# Designing a minibinder for a bacterial tRNA deaminase

The surface this binder covers is built mainly from beta strands and the end of a neighbouring helix. Valine, isoleucine, alanine and leucine form a nonpolar patch, with charged side chains at its border and backbone groups available for hydrogen bonding. It belongs to tRNA(adenine(34)) deaminase from Rhodobacterales.

The target sequence, which may be one domain of the protein: MSTVTEAERSALAECIHRAREASDVDGKAGISAAVLKEGVVIAWGDNQVHLDNDITRHAEVVAMARATAALDTPDLSGCTLLSTLQPCEMCLSAMRFAGIRRVVFAATKPRVAAKYFVFPELTIEQFEGADKGAFEWVGGVLEAEVLDLYAEGDE

The starting design, a helical minibinder of 71 residues: MTLLQQAALLLANAREKEDIKEAIRLIQEFLRTATGEERRQAERLFPRAVRYLGGAKPTPDDYAFPAAVIQ

Computed backbone of the complex, before any changes:
Amino acid sequence: MSTVTEAERSALAECIHRAREASDVDGKAGISAAVLKEGVVIAWGDNQVHLDNDITRHAEVVAMARATAALDTPDLSGCTLLSTLQPCEMCLSAMRFAGIRRVVFAATKPRVAAKYFVFPELTIEQFEGADKGAFEWVGGVLEAEVLDLYAEGDE
Amino acid sequence: MTLLQQAALLLANAREKEDIKEAIRLIQEFLRTATGEERRQAERLFPRAVRYLGGAKPTPDDYAFPAAVIQ
Repeated sequence: MSTVTEAERSALAECIHRAREASDVDGKAGISAAVLKEGVVIAWGDNQVHLDNDITRHAEVVAMARATAALDTPDLSGCTLLSTLQPCEMCLSAMRFAGIRRVVFAATKPRVAAKYFVFPELTIEQFEGADKGAFEWVGGVLEAEVLDLYAEGDE
Repeated sequence: MTLLQQAALLLANAREKEDIKEAIRLIQEFLRTATGEERRQAERLFPRAVRYLGGAKPTPDDYAFPAAVIQ
């Protein structure tokens, strides 16, 4: 059982606030992420797929891109990725390319609509196993605070 | 002083990593309610503060940016 730090929980709560605020404005489910370094958030990200016409601009990718740009390095080793929604397969790969070994998220894949994940049969446990346990994850953190945004039924 | 002005001064006078972390926290707190030009200023300062936390050396533009925010 992994312990979630106070800084991680606080940052995730702020991600949830940002996701809810975006949802209220657009009437569509918002997704928000952050990168935490040494107990402080160094970057925030919101989904920008439609804003940028770039299918890679998930909240997690945006946050990591902002973190690497700010630090002037592609290396985010020692950082934690936070997200209101379990990172999809693309984002899990991206975080590992960045060197991130810890991700904490609220809404979990089994609890959300299928449309958020293009590989329904892939699990985060399979990614962890394929990575030989090199990263850790904690899901379901503050899930009740955000699940209604994503829990529309499959199909 | 606003939290943004406090953060800018803290960055300008930073002597240790904890000063930079505190400045980052102040900028984030300011951004929770900031709008307009002050928000844009904070959004420009934030990545500069993160760069300092990562150990980058300040450049002339980095010094000018905190001074501009204070004005």

The structures and effects on binding described here come from a prediction model, so they are presumably sensible estimates, but none has been measured.

At the start, the binder's second helix lies against the strands. Its K17 and K21 form salt bridges with target E38, its K21 and I24 rest on target V40, and its Q28 hydrogen bonds to the backbone of target V41. From the third helix, F46 meets target I42, P47 meets target A70, V50 sits among target I42, A70 and L71, and L53 leans on target K37.

Each variant makes a change to the current lead, meaning the best design so far, and is compared with it. All changes are in the binder.

Variant 1. What happens when Q28N shortens a glutamine in the second helix to asparagine? Prediction: The modelled interaction gets much stronger. Asparagine carries the same amide on a side chain one carbon shorter. It keeps the hydrogen bond to the backbone of target V41, and now also hydrogen bonds to target W44 and rests against it. Further along, binder R32 gains contact with target E14. The shorter reach seems to place the amide where it can serve both the strand and the tryptophan. Q28N is carried forward.

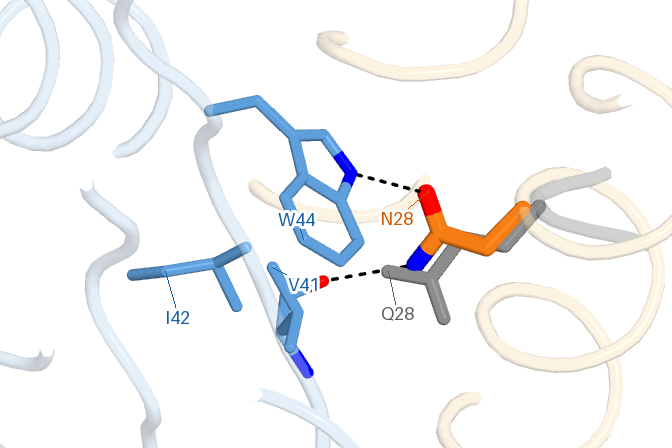
Q28N beside target V41, I42 and W44, with the old side chain in gray, the new one in orange and target residues in blue. The close-ups each come from a single predicted structure, whose polar contacts are dashed; the discussion ignores those that don't recur across predictions.

Variant 2. How does the still smaller serine of N28S fare? Prediction: This change is expected to hurt. The hydrogen bonds to target V41 and W44 disappear, and serine only grazes the tryptophan. Its hydroxyl is polar, but probably cannot span the partners that an amide reaches with its separate donor and acceptor. The current lead keeps N28.

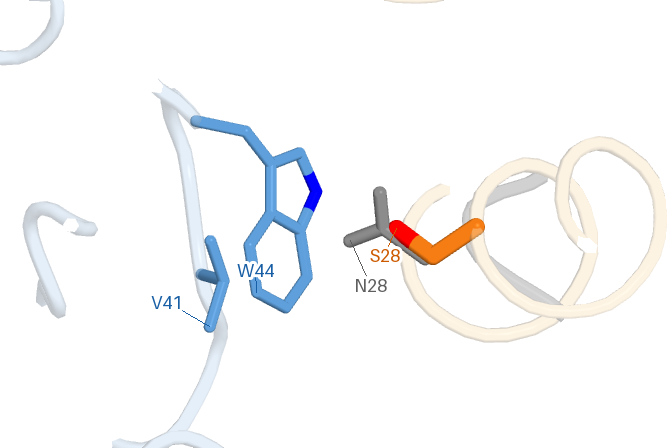
N28S with target V41 and W44.

Variant 3. In the third helix, what does L53V do? Prediction: Binding is greatly reduced in the model. Leucine lies against target K37, a residue whose long hydrocarbon stem offers a nonpolar surface despite its charged tip. With valine, the binder has no reliable placement on the target, so there are no new contacts to read. A plausible explanation is that valine, shorter and branched close to the backbone, cannot fill the same space.

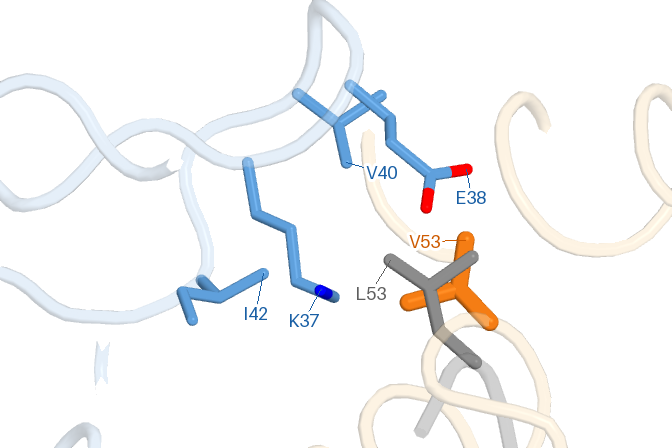
L53V near target K37, E38, V40 and I42.

Variant 4. What about a ring at that position, with L53H? Prediction: The modelled interaction gets much weaker. Once the leucine against target K37 is replaced, the model again fails to settle on a bound arrangement. Histidine has bulk, but it is flat and more polar, which suggests that size alone does not make a substitute for leucine.

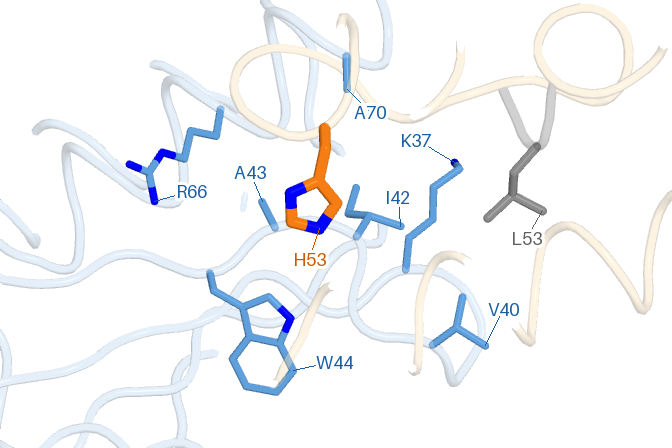
L53H laid onto the earlier design's pose, with nearby target residues including K37, V40 and I42.

Variant 5. How does the design respond to a positive charge from V50K? Prediction: The change is expected to hurt badly. Valine nestles among target I42, A70 and L71, where strand meets helix, whereas the lysine variant yields no trustworthy complex. Putting a long, charged side chain into this nonpolar spot would probably crowd it and strip water from the charge without offering a partner in return.

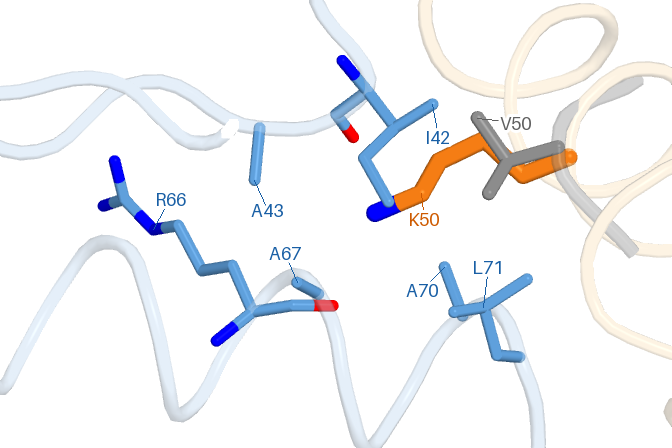
V50K superimposed on the earlier design's pose, among target residues including I42, A70 and L71.

Variant 6. What if V50A trims the same valine to alanine? Prediction: Modelled binding is sharply reduced. Alanine still touches target I42 but loses A70 and L71 on the target helix. Binder F46 picks up contacts with target V41, A43 and W44, yet these do not make up the difference. Valine's value seems to lie in bridging strand and helix, and extra contacts elsewhere need not mean a better interface.

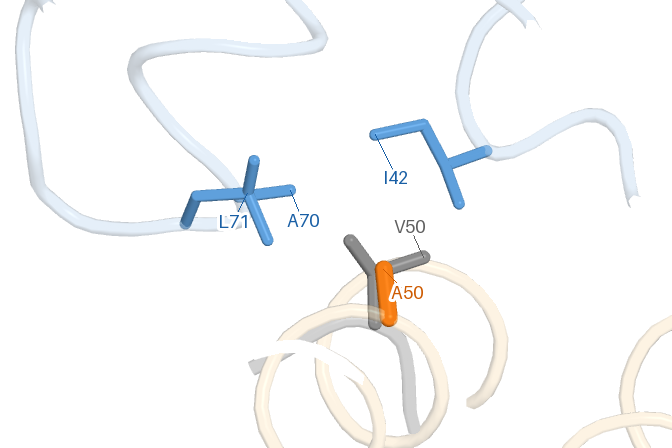
V50A with target I42, A70 and L71.

Variant 7. What comes of placing glutamine in the third helix with L53Q? Prediction: A much weaker interaction is expected. Leucine's contact with target K37 gives way to a complex too uncertain to interpret. Glutamine has enough length and flexibility, but ends in a polar amide. Taken with valine and histidine, it suggests that this position needs both leucine's reach and its nonpolar character.

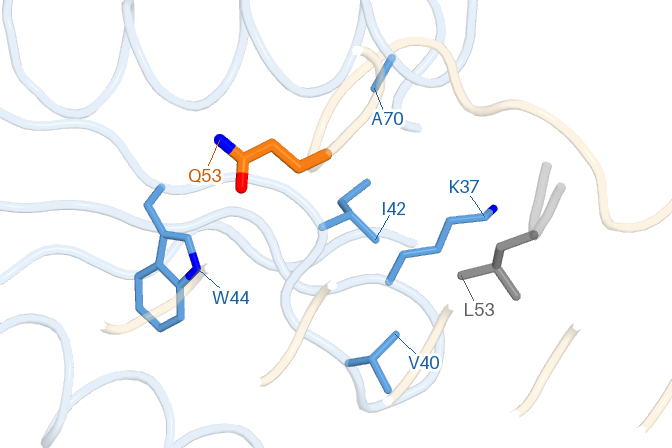
L53Q overlaid on the earlier design's pose, with target K37, V40, I42, W44 and A70.

Variant 8. What does reversing a charge in the second helix, K21D, do? Prediction: Computed binding drops steeply. In the current lead, the lysine stretches across target E38 and V40 and hydrogen bonds to the E38 backbone. With aspartate, the model cannot place the binder with confidence. Aspartate is short, cannot normally donate that hydrogen bond, and would bring a negative charge near a glutamate. Any of these could contribute.

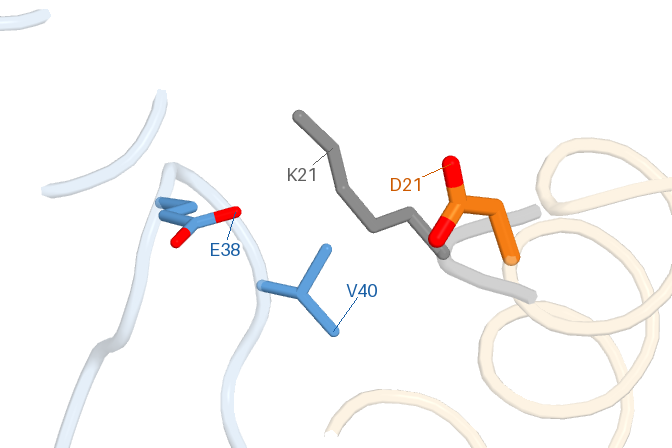
K21D beside target E38 and V40.

Variant 9. How does N28V, exchanging the amide for a small nonpolar group, turn out? Prediction: It is expected to hurt a great deal. Valine is roughly the size of asparagine, but its side chain cannot make the hydrogen bonds to target V41 and W44. No dependable bound structure emerges, consistent with those bonds helping to fix the binder's position.

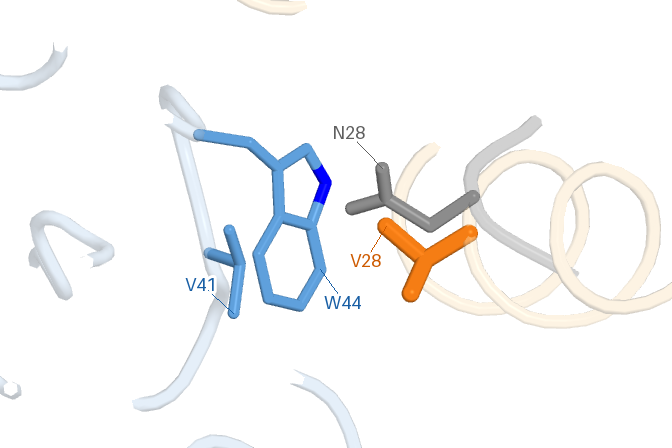
N28V near target V41 and W44.

Variant 10. What is the effect of I24L, which swaps isoleucine for its isomer? Prediction: The modelled interaction becomes far weaker. Both side chains rest on target V40, and the visible loss is next door, where binder R25 no longer touches V40. Moving the branch point may alter how the helix sits on the strand, although the contacts explain little of so large an effect. I24 stays.

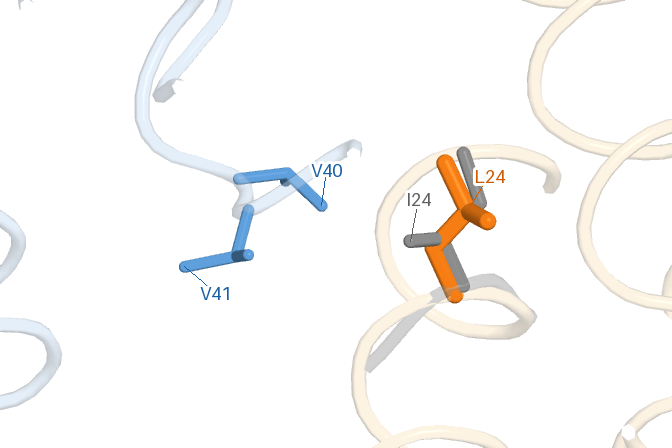
I24L with target V40 and V41.

Variant 11. What does the larger nonpolar side chain of N28L bring? Prediction: Expected binding is greatly reduced. Leucine can pair well with a tryptophan, but here it replaces an amide bonded to target W44 and V41, and the binder's placement becomes uncertain. Serine, valine, leucine and the original glutamine all trail asparagine, so the position appears to favor an amide at a particular distance from the helix.

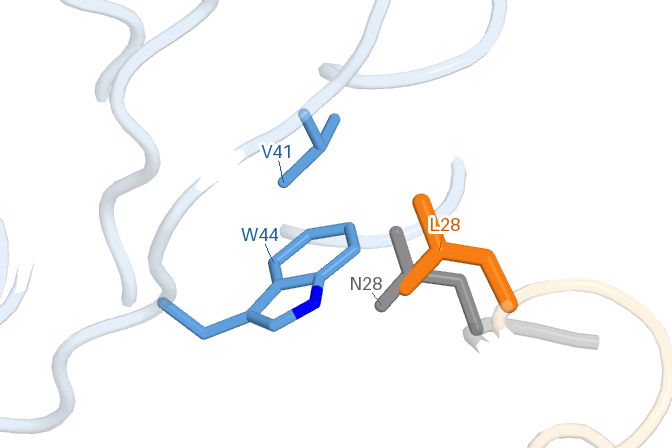
N28L beside target V41 and W44.

Variant 12. What happens when R25N replaces an arginine in the second helix? Prediction: The modelled interaction gets stronger. Arginine and asparagine both lie against target V40, so the contacts do not reveal why. Perhaps a compact, neutral residue keeps that contact without the cost of restraining a long, charged side chain. R25N joins Q28N in the current lead.

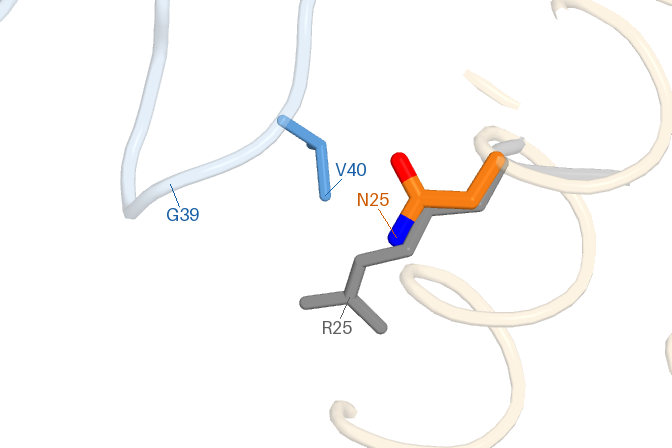
R25N with target G39 and V40.

Variant 13. How does one extra carbon, from V50I, affect the design? Prediction: The change is expected to hurt severely. Isoleucine meets target I42, A70 and L71 just as valine does, so no lost partner accounts for the result. A tight fit is one reasonable inference: alanine may be too small to span this spot, while isoleucine may be too large to sit comfortably. V50 is retained.

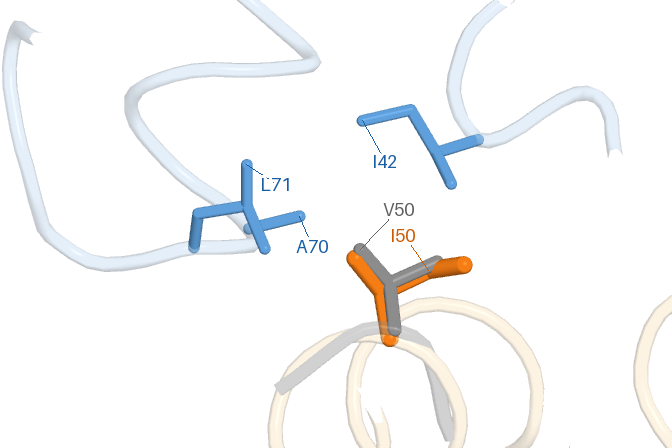
V50I among target I42, A70 and L71.

Variant 14. Over in the fourth helix, what does P66Y do? Prediction: Modelled binding is improved. Neither the proline nor the tyrosine makes a consistent contact with the target, so the interface offers no direct explanation. Proline restricts the backbone and lacks the amide hydrogen used in helical hydrogen bonds, so replacing it might act through the binder's own fold. P66Y is carried forward with Q28N and R25N.

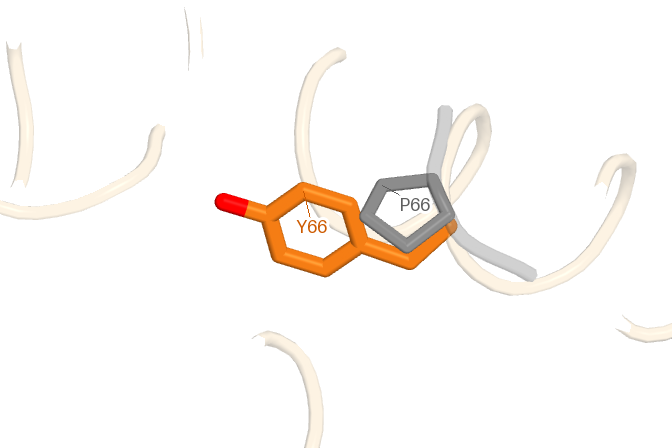
P66Y, with no target residue close enough to be drawn.

Variant 15. What follows when K17Y trades a lysine for tyrosine? Prediction: The computed interaction gets weaker. Tyrosine still touches target E38 and forms a hydrogen bond with it, but the salt bridge is gone. Binder K21 also stops resting against E38. A neutral hydrogen bond seems a poor exchange for charge pairing here, though the disturbance to K21 may share the blame. K17 remains.

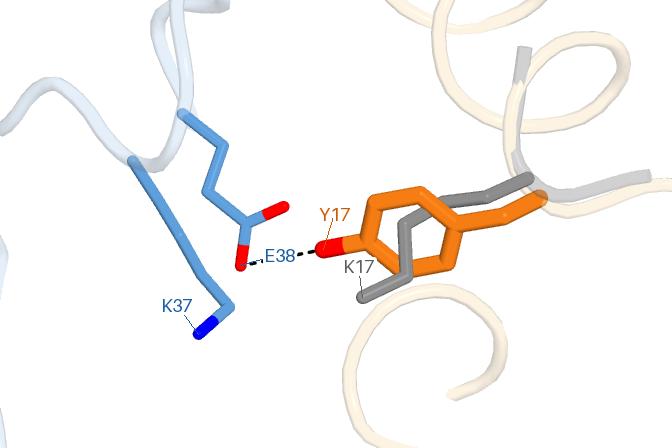
K17Y near target K37 and E38.

Variant 16. How does R51K, swapping one positive residue for another in the third helix, compare? Prediction: Expected binding is essentially unchanged. Arginine lies against target D72, in a loop, and forms a salt bridge with it, while lysine only brushes target A70. That salt bridge apparently adds little, perhaps because water competes for charges at the rim of the interface. With no clear gain, the current lead keeps R51.

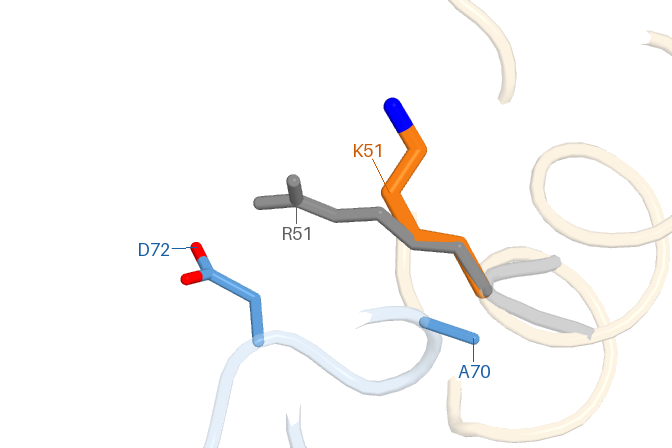
R51K with target A70 and D72.

The best design overall is R25N/Q28N/P66Y. Its predicted binding is much improved over the start, and its interface is modelled with confidence.

Its sequence: MTLLQQAALLLANAREKEDIKEAINLINEFLRTATGEERRQAERLFPRAVRYLGGAKPTPDDYAFYAAVIQ

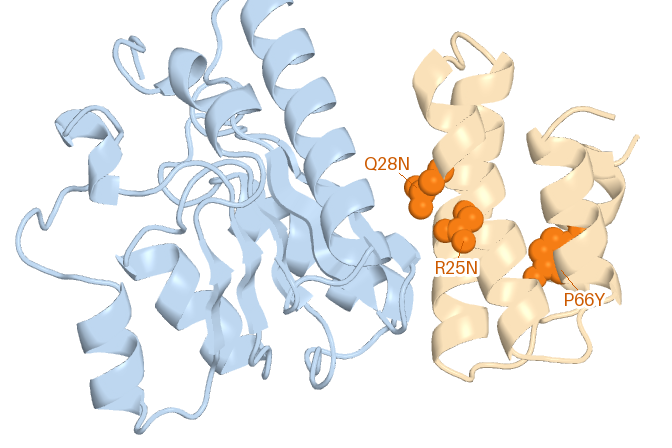
The whole final complex, with the target in pale blue, the binder in pale orange and the side chains that differ from the start as orange spheres.

So what does this target want from a binder? Along the strands, the predictions favor asparagine at binder position 28, hydrogen bonding to the backbone of target V41 and to W44. A longer amide, a small hydroxyl and nonpolar replacements all do less well. They also favor lysines at binder positions 17 and 21, facing target E38, over tyrosine at 17 or an acidic residue at 21. Binder R32 and R51 form further salt bridges with target E14 and D72, though the first is untested and the second appears dispensable.

On the nonpolar patch, the predictions favor exact shapes: isoleucine at binder position 24 against target V40, valine at 50 among target I42, A70 and L71, and leucine at 53 along target K37. Binder F46 also covers target I42, but is never varied. Polar or charged replacements at 50 and 53 look best avoided, and even the conservative I24L, V50I and L53V are expected to hurt badly. Around this core, the predictions prefer asparagine at binder position 25 and tyrosine at 66, for reasons the contacts leave open.